Side-chain replacements in a minibinder for a Nocardia YbaB/EbfC protein

The target was a YbaB/EbfC family nucleoid-associated protein from Nocardia.

Target sequence: MGDVARQQEEFERELIQVQRRIDRVVEECRTEEYRESSPDGLASVRVGGTGEVLDITLPRGFGDLNRPSWALGDDIDAAAGAIVAAVNAARSRAAEVAAQRFSEEFPVGEGFRG

Starting minibinder: DYISLKELYKKSGEDIKKFIAKLRGLSPKITKLIIKLFVKLMKNTGNSDINIEDVLDILLIVAKQLQKKE

Modelled complex:
Amino acid sequence: MGDVARQQEEFERELIQVQRRIDRVVEECRTEEYRESSPDGLASVRVGGTGEVLDITLPRGFGDLNRPSWALGDDIDAAAGAIVAAVNAARSRAAEVAAQRFSEEFPVGEGFRG
Amino acid sequence: DYISLKELYKKSGEDIKKFIAKLRGLSPKITKLIIKLFVKLMKNTGNSDINIEDVLDILLIVAKQLQKKE
Repeated sequence: MGDVARQQEEFERELIQVQRRIDRVVEECRTEEYRESSPDGLASVRVGGTGEVLDITLPRGFGDLNRPSWALGDDIDAAAGAIVAAVNAARSRAAEVAAQRFSEEFPVGEGFRG
Repeated sequence: DYISLKELYKKSGEDIKKFIAKLRGLSPKITKLIIKLFVKLMKNTGNSDINIEDVLDILLIVAKQLQKKE
């Protein structure tokens, strides 16, 4: 086996180890959940530690299908804005925790000494 | 809002087909509401990390909640 092939195999094994460390951080994050509300309180969102949207809570009267369709438009506009704001807030929290866990797994700035 | 839906369908056709299949059990009123919400969500996500897969997941959650009320 030539030097280039041996160096490629060693590099690939090193990449596998880095990938396994990243997978560990991701799995630790996956077991956590974050709930945030929109500023107006209309929407509450629960996301997983990797940012996955798990649940949404809207006001009890949202989507009352017995109302005229024109009345629903305002509700839908407000809900869309609130959902986006709540998801962004919850994901910002999840990202902060993930960054903390990543720093703990890859210390000393360069991250590849272990 | 037809143009917005057409463009999104072109970009994520397989995901949208799976989503539409999950809508088959919903009433026309719920379906119309979900389509309107889809368009509004996409308009509100312009500068965020929320992508079309997120929007479809959100819509499915809301649709199931509305179905329980019906």

Every structure and outcome here reflects a computer's prediction of the interface, and none was measured at the bench.

The first step made two replacements in the binder, N44L and I58V, and the takeaway was that predicted binding held steady. On the binder's second helix, N44 had rested against target V84, and leucine reached A80 as well. On the third helix, I58 had nestled among target V53, I56 and I83, while the shorter valine kept I56 and I83 but let go of V53. A small hydrophobic gain may have offset a small loss, or neither may have mattered much. The starting design stayed in place.

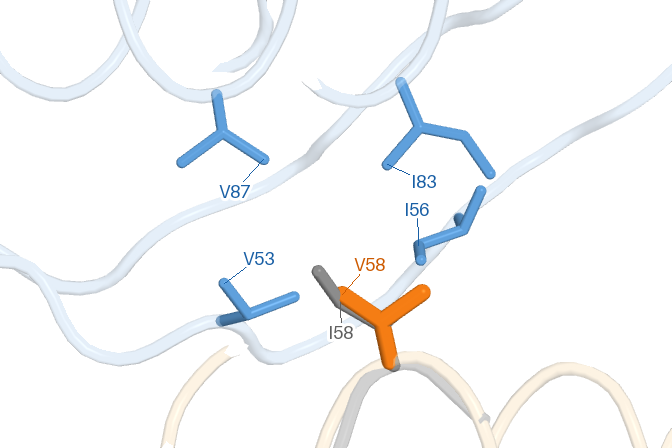
I58V beside target V53, I56, I83 and V87, with the old side chain in gray, the new one in orange and the target's residues in blue. These views use one predicted model apiece and draw its polar contacts as dashes; only those that persist from model to model count as bonds in the text.

Carrying L41Y and I58A, the binder was predicted to bind far worse than the starting design. L41, on the second helix, had lain against target A80 and I83, so both replacements altered side chains that met I83. The variant could not be placed reliably on the target, leaving no new contacts to read. Tyrosine may have crowded the site, or alanine may have left a hollow where isoleucine had been. Neither was kept.

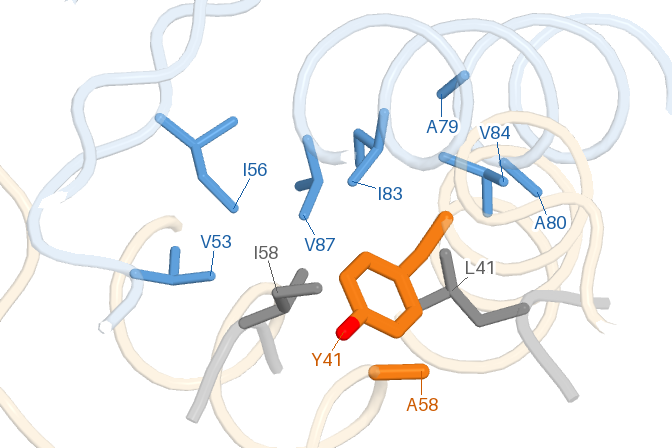
L41Y and I58A laid onto the earlier design's pose, near target V53, I56, A80 and I83.

Adding L37Y and I58Q was also expected to make binding much weaker. The binder's L37, a turn before L41, had touched target I76 and A80. With the new pair, the model found no convincing way to dock the binder. Both replacements brought polar groups to a greasy surface, where they may have lacked hydrogen-bond partners to make up for leaving water. The pair was dropped.

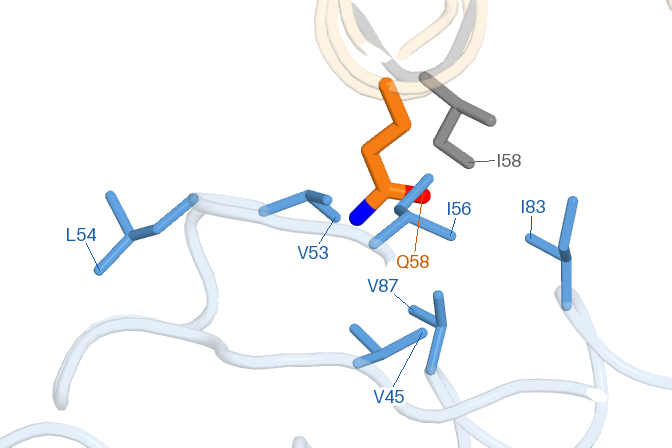
I58Q laid onto the earlier design's pose, with target V53, I56, I83 and V87 among the residues drawn.

For L41Q with I50L, the result was a steep fall in predicted binding. I50, in the loop between the binder's second and third helices, had leaned on target V84 and V87. Leucine is just as hydrophobic but branches differently, while glutamine at 41 put an amide where a hydrocarbon had met target A80 and I83. Either could have spoiled the fit, and the variant's position was too uncertain to say which. The starting design remained the best so far.

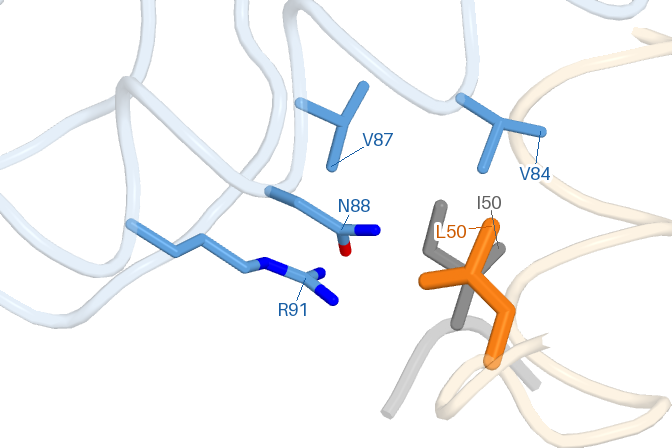
I50L near target V84, V87, N88 and R91.

With T45A and S48T, the binder was predicted to bind better than the best design so far. Position 45, on the second helix, only grazed target V84 before and after, and position 48, in the loop, did the same with target N88. Farther away, the binder's Q65 gained a hydrogen bond to target D55. Alanine favors helices more than threonine does, so the binder's own shape may have benefited, but the contacts at the replaced positions did not explain the gain. Both were carried forward.

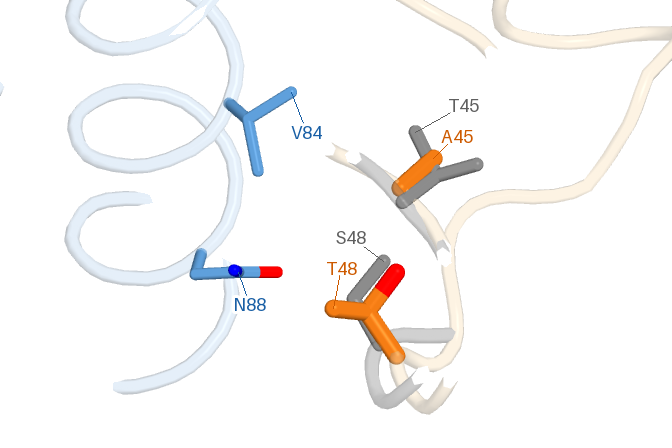
S48T and T45A beside target V84 and N88.

Introducing N44H and I50Y was expected to weaken binding sharply. In the best design so far, N44 touched target A80 and V84, and I50 touched V84 and V87. The variant had no dependable binding position. Two rigid rings around target V84 may have been more than this stretch of helix could accommodate, though the step could not separate their effects. Both were discarded.

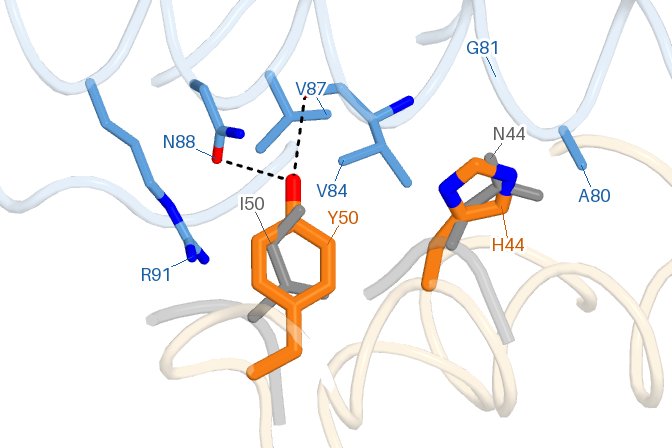
I50Y and N44H along the target helix bearing A80, G81, V84, V87, N88 and R91.

The verdict on L37M with L41S was that predicted binding deteriorated badly. Together, the binder's two leucines had covered target I76, A80 and I83, and without them the model could not settle on a complex. Methionine is hydrophobic but more flexible, whereas serine is small and polar. Losing the greasy side chain at 41 seemed the likelier cause, since tyrosine and glutamine there had also accompanied large drops, but none had been tried alone. The leucines stayed.

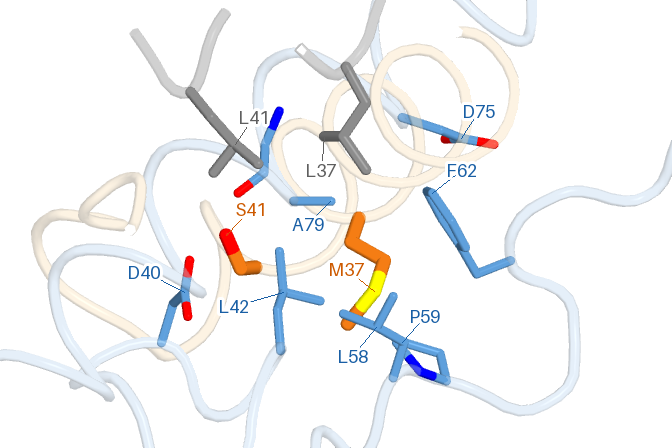
L41S and L37M laid onto the earlier design's pose, with target L58, F62, D75 and A79 among the residues drawn.

Once it carried L33F and N44E, the binder outperformed the best design so far in predicted binding. L33, on the second helix, had touched target F62, G63 and I76. Phenylalanine kept these and extended to L65 and L72, which suggested that there was room for a broad ring between the target's loop and helix. Glutamate at 44 kept target A80 and V84 and added G81, lying along the surface without forming a salt bridge. Elsewhere, the binder's K40 picked up target A80, and its Q65 lost the hydrogen bond to target D55. The ring offered an appealing explanation, but the credit belonged to the pair, and both were kept.

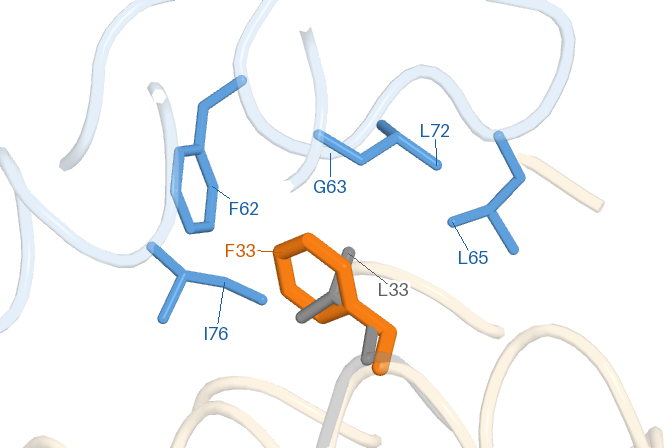
L33F among target F62, G63, L65, L72 and I76.

Making K40A and D54E was expected to leave binding far weaker. K40, on the binder's second helix, had stretched across target I76, D77 and A80 and formed a salt bridge with D77. D54, on the third helix, had formed one with target R91. No trustworthy arrangement emerged for the variant. Alanine removed both the charge and the long hydrocarbon stem of lysine, while glutamate kept its charge but held it farther out, perhaps at an awkward distance from the arginine. Neither was adopted.

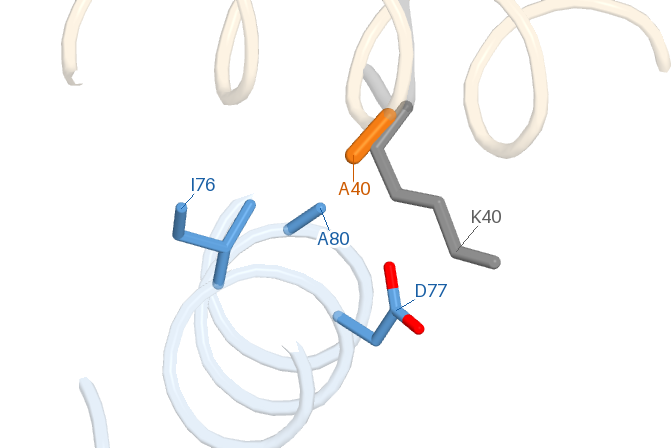
K40A beside target I76, D77 and A80.

The takeaway for K36A with E53K was that predicted binding declined. The binder's K36, on the second helix, had lain against target I76, which alanine could only brush. Position 53, on the third helix, made no lasting contact with the target as either residue. Less cover for I76 was a plausible cause, although the charge reversal at 53 could have acted at a distance or within the binder. The design was left as it was.

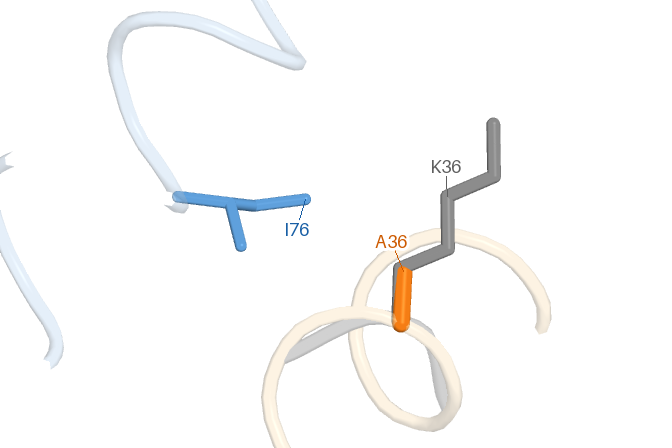
K36A next to target I76.

Carrying L37F and K40Q, the binder was modelled to bind about as well as the best design so far. L37 by then touched only target I76, and phenylalanine spread to F62, A79, A80 and I83 too. Glutamine at 40 still lay along target I76, D77 and A80 but could not form the salt bridge. Neighboring binder residues also gave ground: F33 lost target G63, K36 lost I76 and L41 lost I83. The ring seemed partly to take over surface that others had covered, and its extra reach may have offset the missing charge. The pair was not kept.

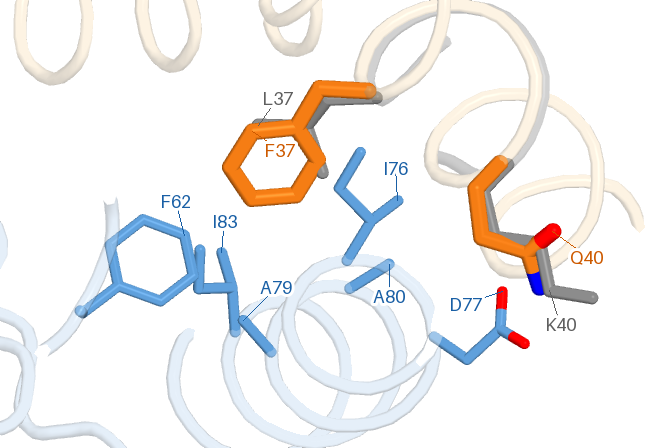
L37F and K40Q near target F62, I76, D77, A79, A80 and I83.

Adding I58L and Q65E, both on the third helix, was predicted to weaken binding greatly. I58 had fitted against target V53, I56 and I83, and Q65 had hydrogen-bonded to the backbone of target I56. The variant's placement was unreliable. Leucine lacks the branch close to the backbone that isoleucine and valine share, which might have mattered at 58. Glutamate, unlike glutamine, normally cannot donate a side-chain hydrogen bond, and would be a poor partner for a backbone carbonyl. Both were set aside.

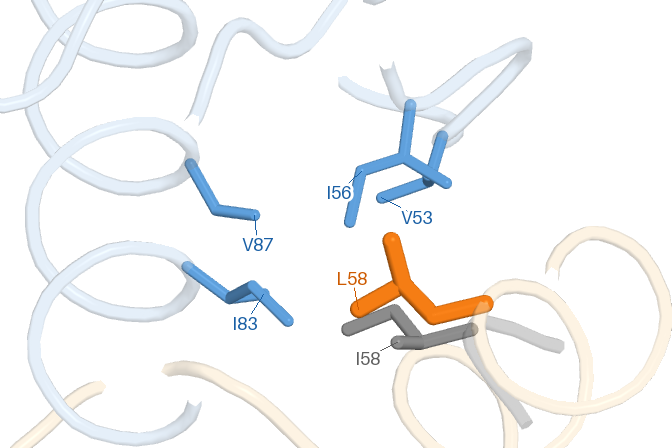
I58L among target V53, I56, I83 and V87.

For L23I with I30L, the upshot was that predicted binding improved. Position 23, on the binder's first helix, had no persistent target contact before or after, and position 30, on the second, touched target L65 either way. The differences appeared nearby. The binder's K29 gained a hydrogen bond to the backbone of target L65, its L66 met target F62, and its E70 met target L65. Meanwhile, binder K69 lost its hydrogen bond to the backbone of target F62, and K40 lay less closely against D77 while keeping the salt bridge. The replacements may have subtly reseated the helices around the target's loop. Both were carried forward.

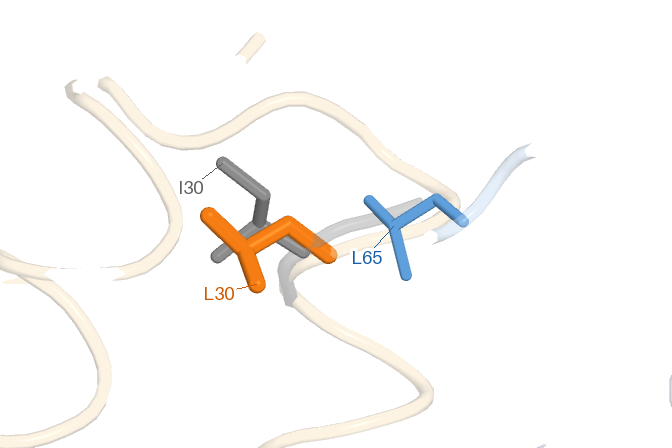
I30L beside target L65.

With K40Q and L41V, the binder was expected to bind worse than the best design so far. Glutamine kept target I76 and A80 but gave up the salt bridge to D77, and valine kept A80 but fell short of I83. New contacts from binder I61 to target D55 and from binder V62 to target L58 apparently did not compensate. Unlike the earlier K40Q variant, this one had no ring at 37 to make up the difference. It was not retained.

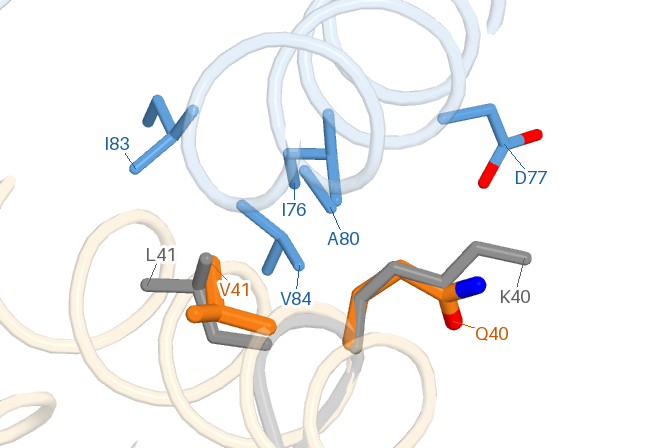
K40Q and L41V near target I76, D77, A80, I83 and V84.

Adding V39N and L41V was predicted to make little difference to binding. Position 39, on the second helix, had no consistent contact with the target as either residue. Valine at 41 again held target A80 and lost I83, and binder V62 again met target L58. A smaller hydrophobic residue thus appeared tolerable at 41, which pointed to K40Q, alone or combined with the valine, as the source of the previous decline. The best design so far was unchanged.

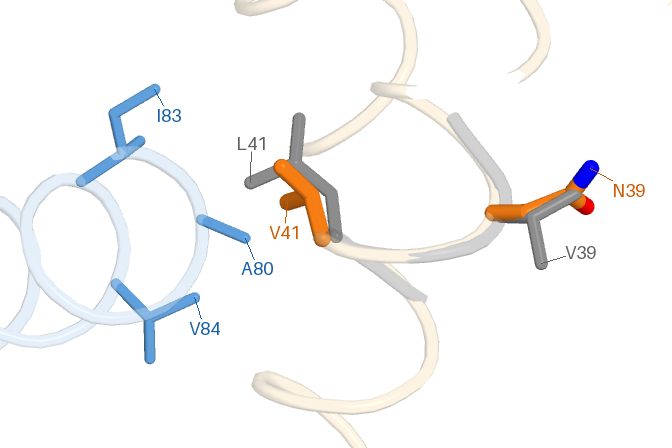
L41V and V39N, with target A80, I83 and V84.

The outcome for D54F with Q65L was a large loss of predicted binding. Phenylalanine at 54 traded the salt bridge with target R91 for contact with E52, V53, V87 and R91. Leucine at 65 could not hydrogen-bond to the backbone of target I56 and only skimmed that residue. The binder's K40 moved back against target D77. The added hydrophobic contact apparently could not replace the polar pairings, though their separate worth remained unknown. Neither replacement was kept.

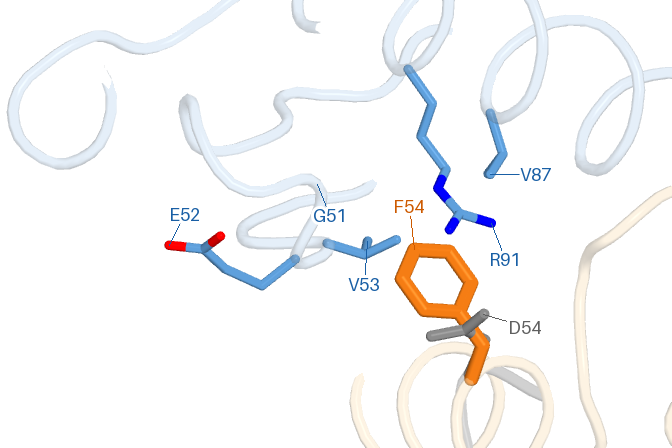
D54F beside target G51, E52, V53, V87 and R91.

The best design overall carried L23I, I30L, L33F, N44E, T45A and S48T. It was predicted to bind far better than the starting design, with a confidently modelled interface.

Final sequence: DYISLKELYKKSGEDIKKFIAKIRGLSPKLTKFIIKLFVKLMKEAGNTDINIEDVLDILLIVAKQLQKKE

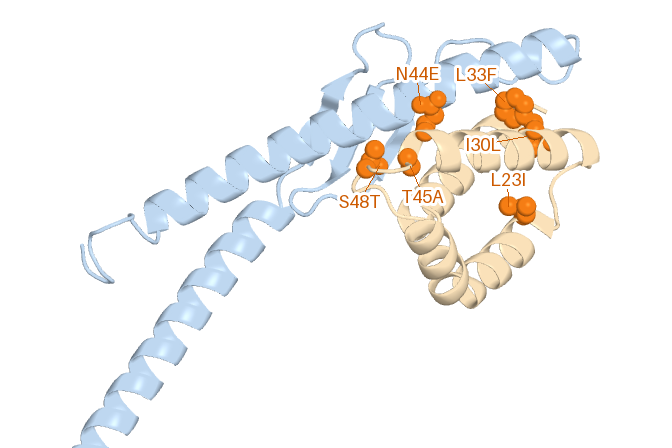
The final complex, with the target in pale blue, the binder in pale orange and the side chains that differ from the start as orange spheres.

Taken together, the predictions favored a binder that covered the target's hydrophobic helix face, from L72 to V87, and its neighboring strand and loop. Near the loop, they favored phenylalanine at binder position 33, reaching target F62, L65 and L72, supported by K29, L30 and L66. Along the helix and strand, they favored greasy side chains at binder positions 37, 41, 50 and 58: leucine or phenylalanine at 37, leucine or valine at 41, isoleucine at 50, and isoleucine or valine at 58. Long side chains at 36 and 44, lysine and glutamate in the best design, lay over target I76 and V84.

Around that core, the predictions favored keeping binder K40 opposite target D77, binder D54 opposite target R91, and binder Q65 at the backbone of target I56. They argued against polar or very small residues in the hydrophobic core, against tyrosine at 37, 41 or 50, and against trading polar partners simply for more contact. Even isoleucine-to-leucine swaps at 50 and 58 deserved caution. Because every replacement came in a pair, these preferences were inferences about combinations, with less certainty attached to any single residue.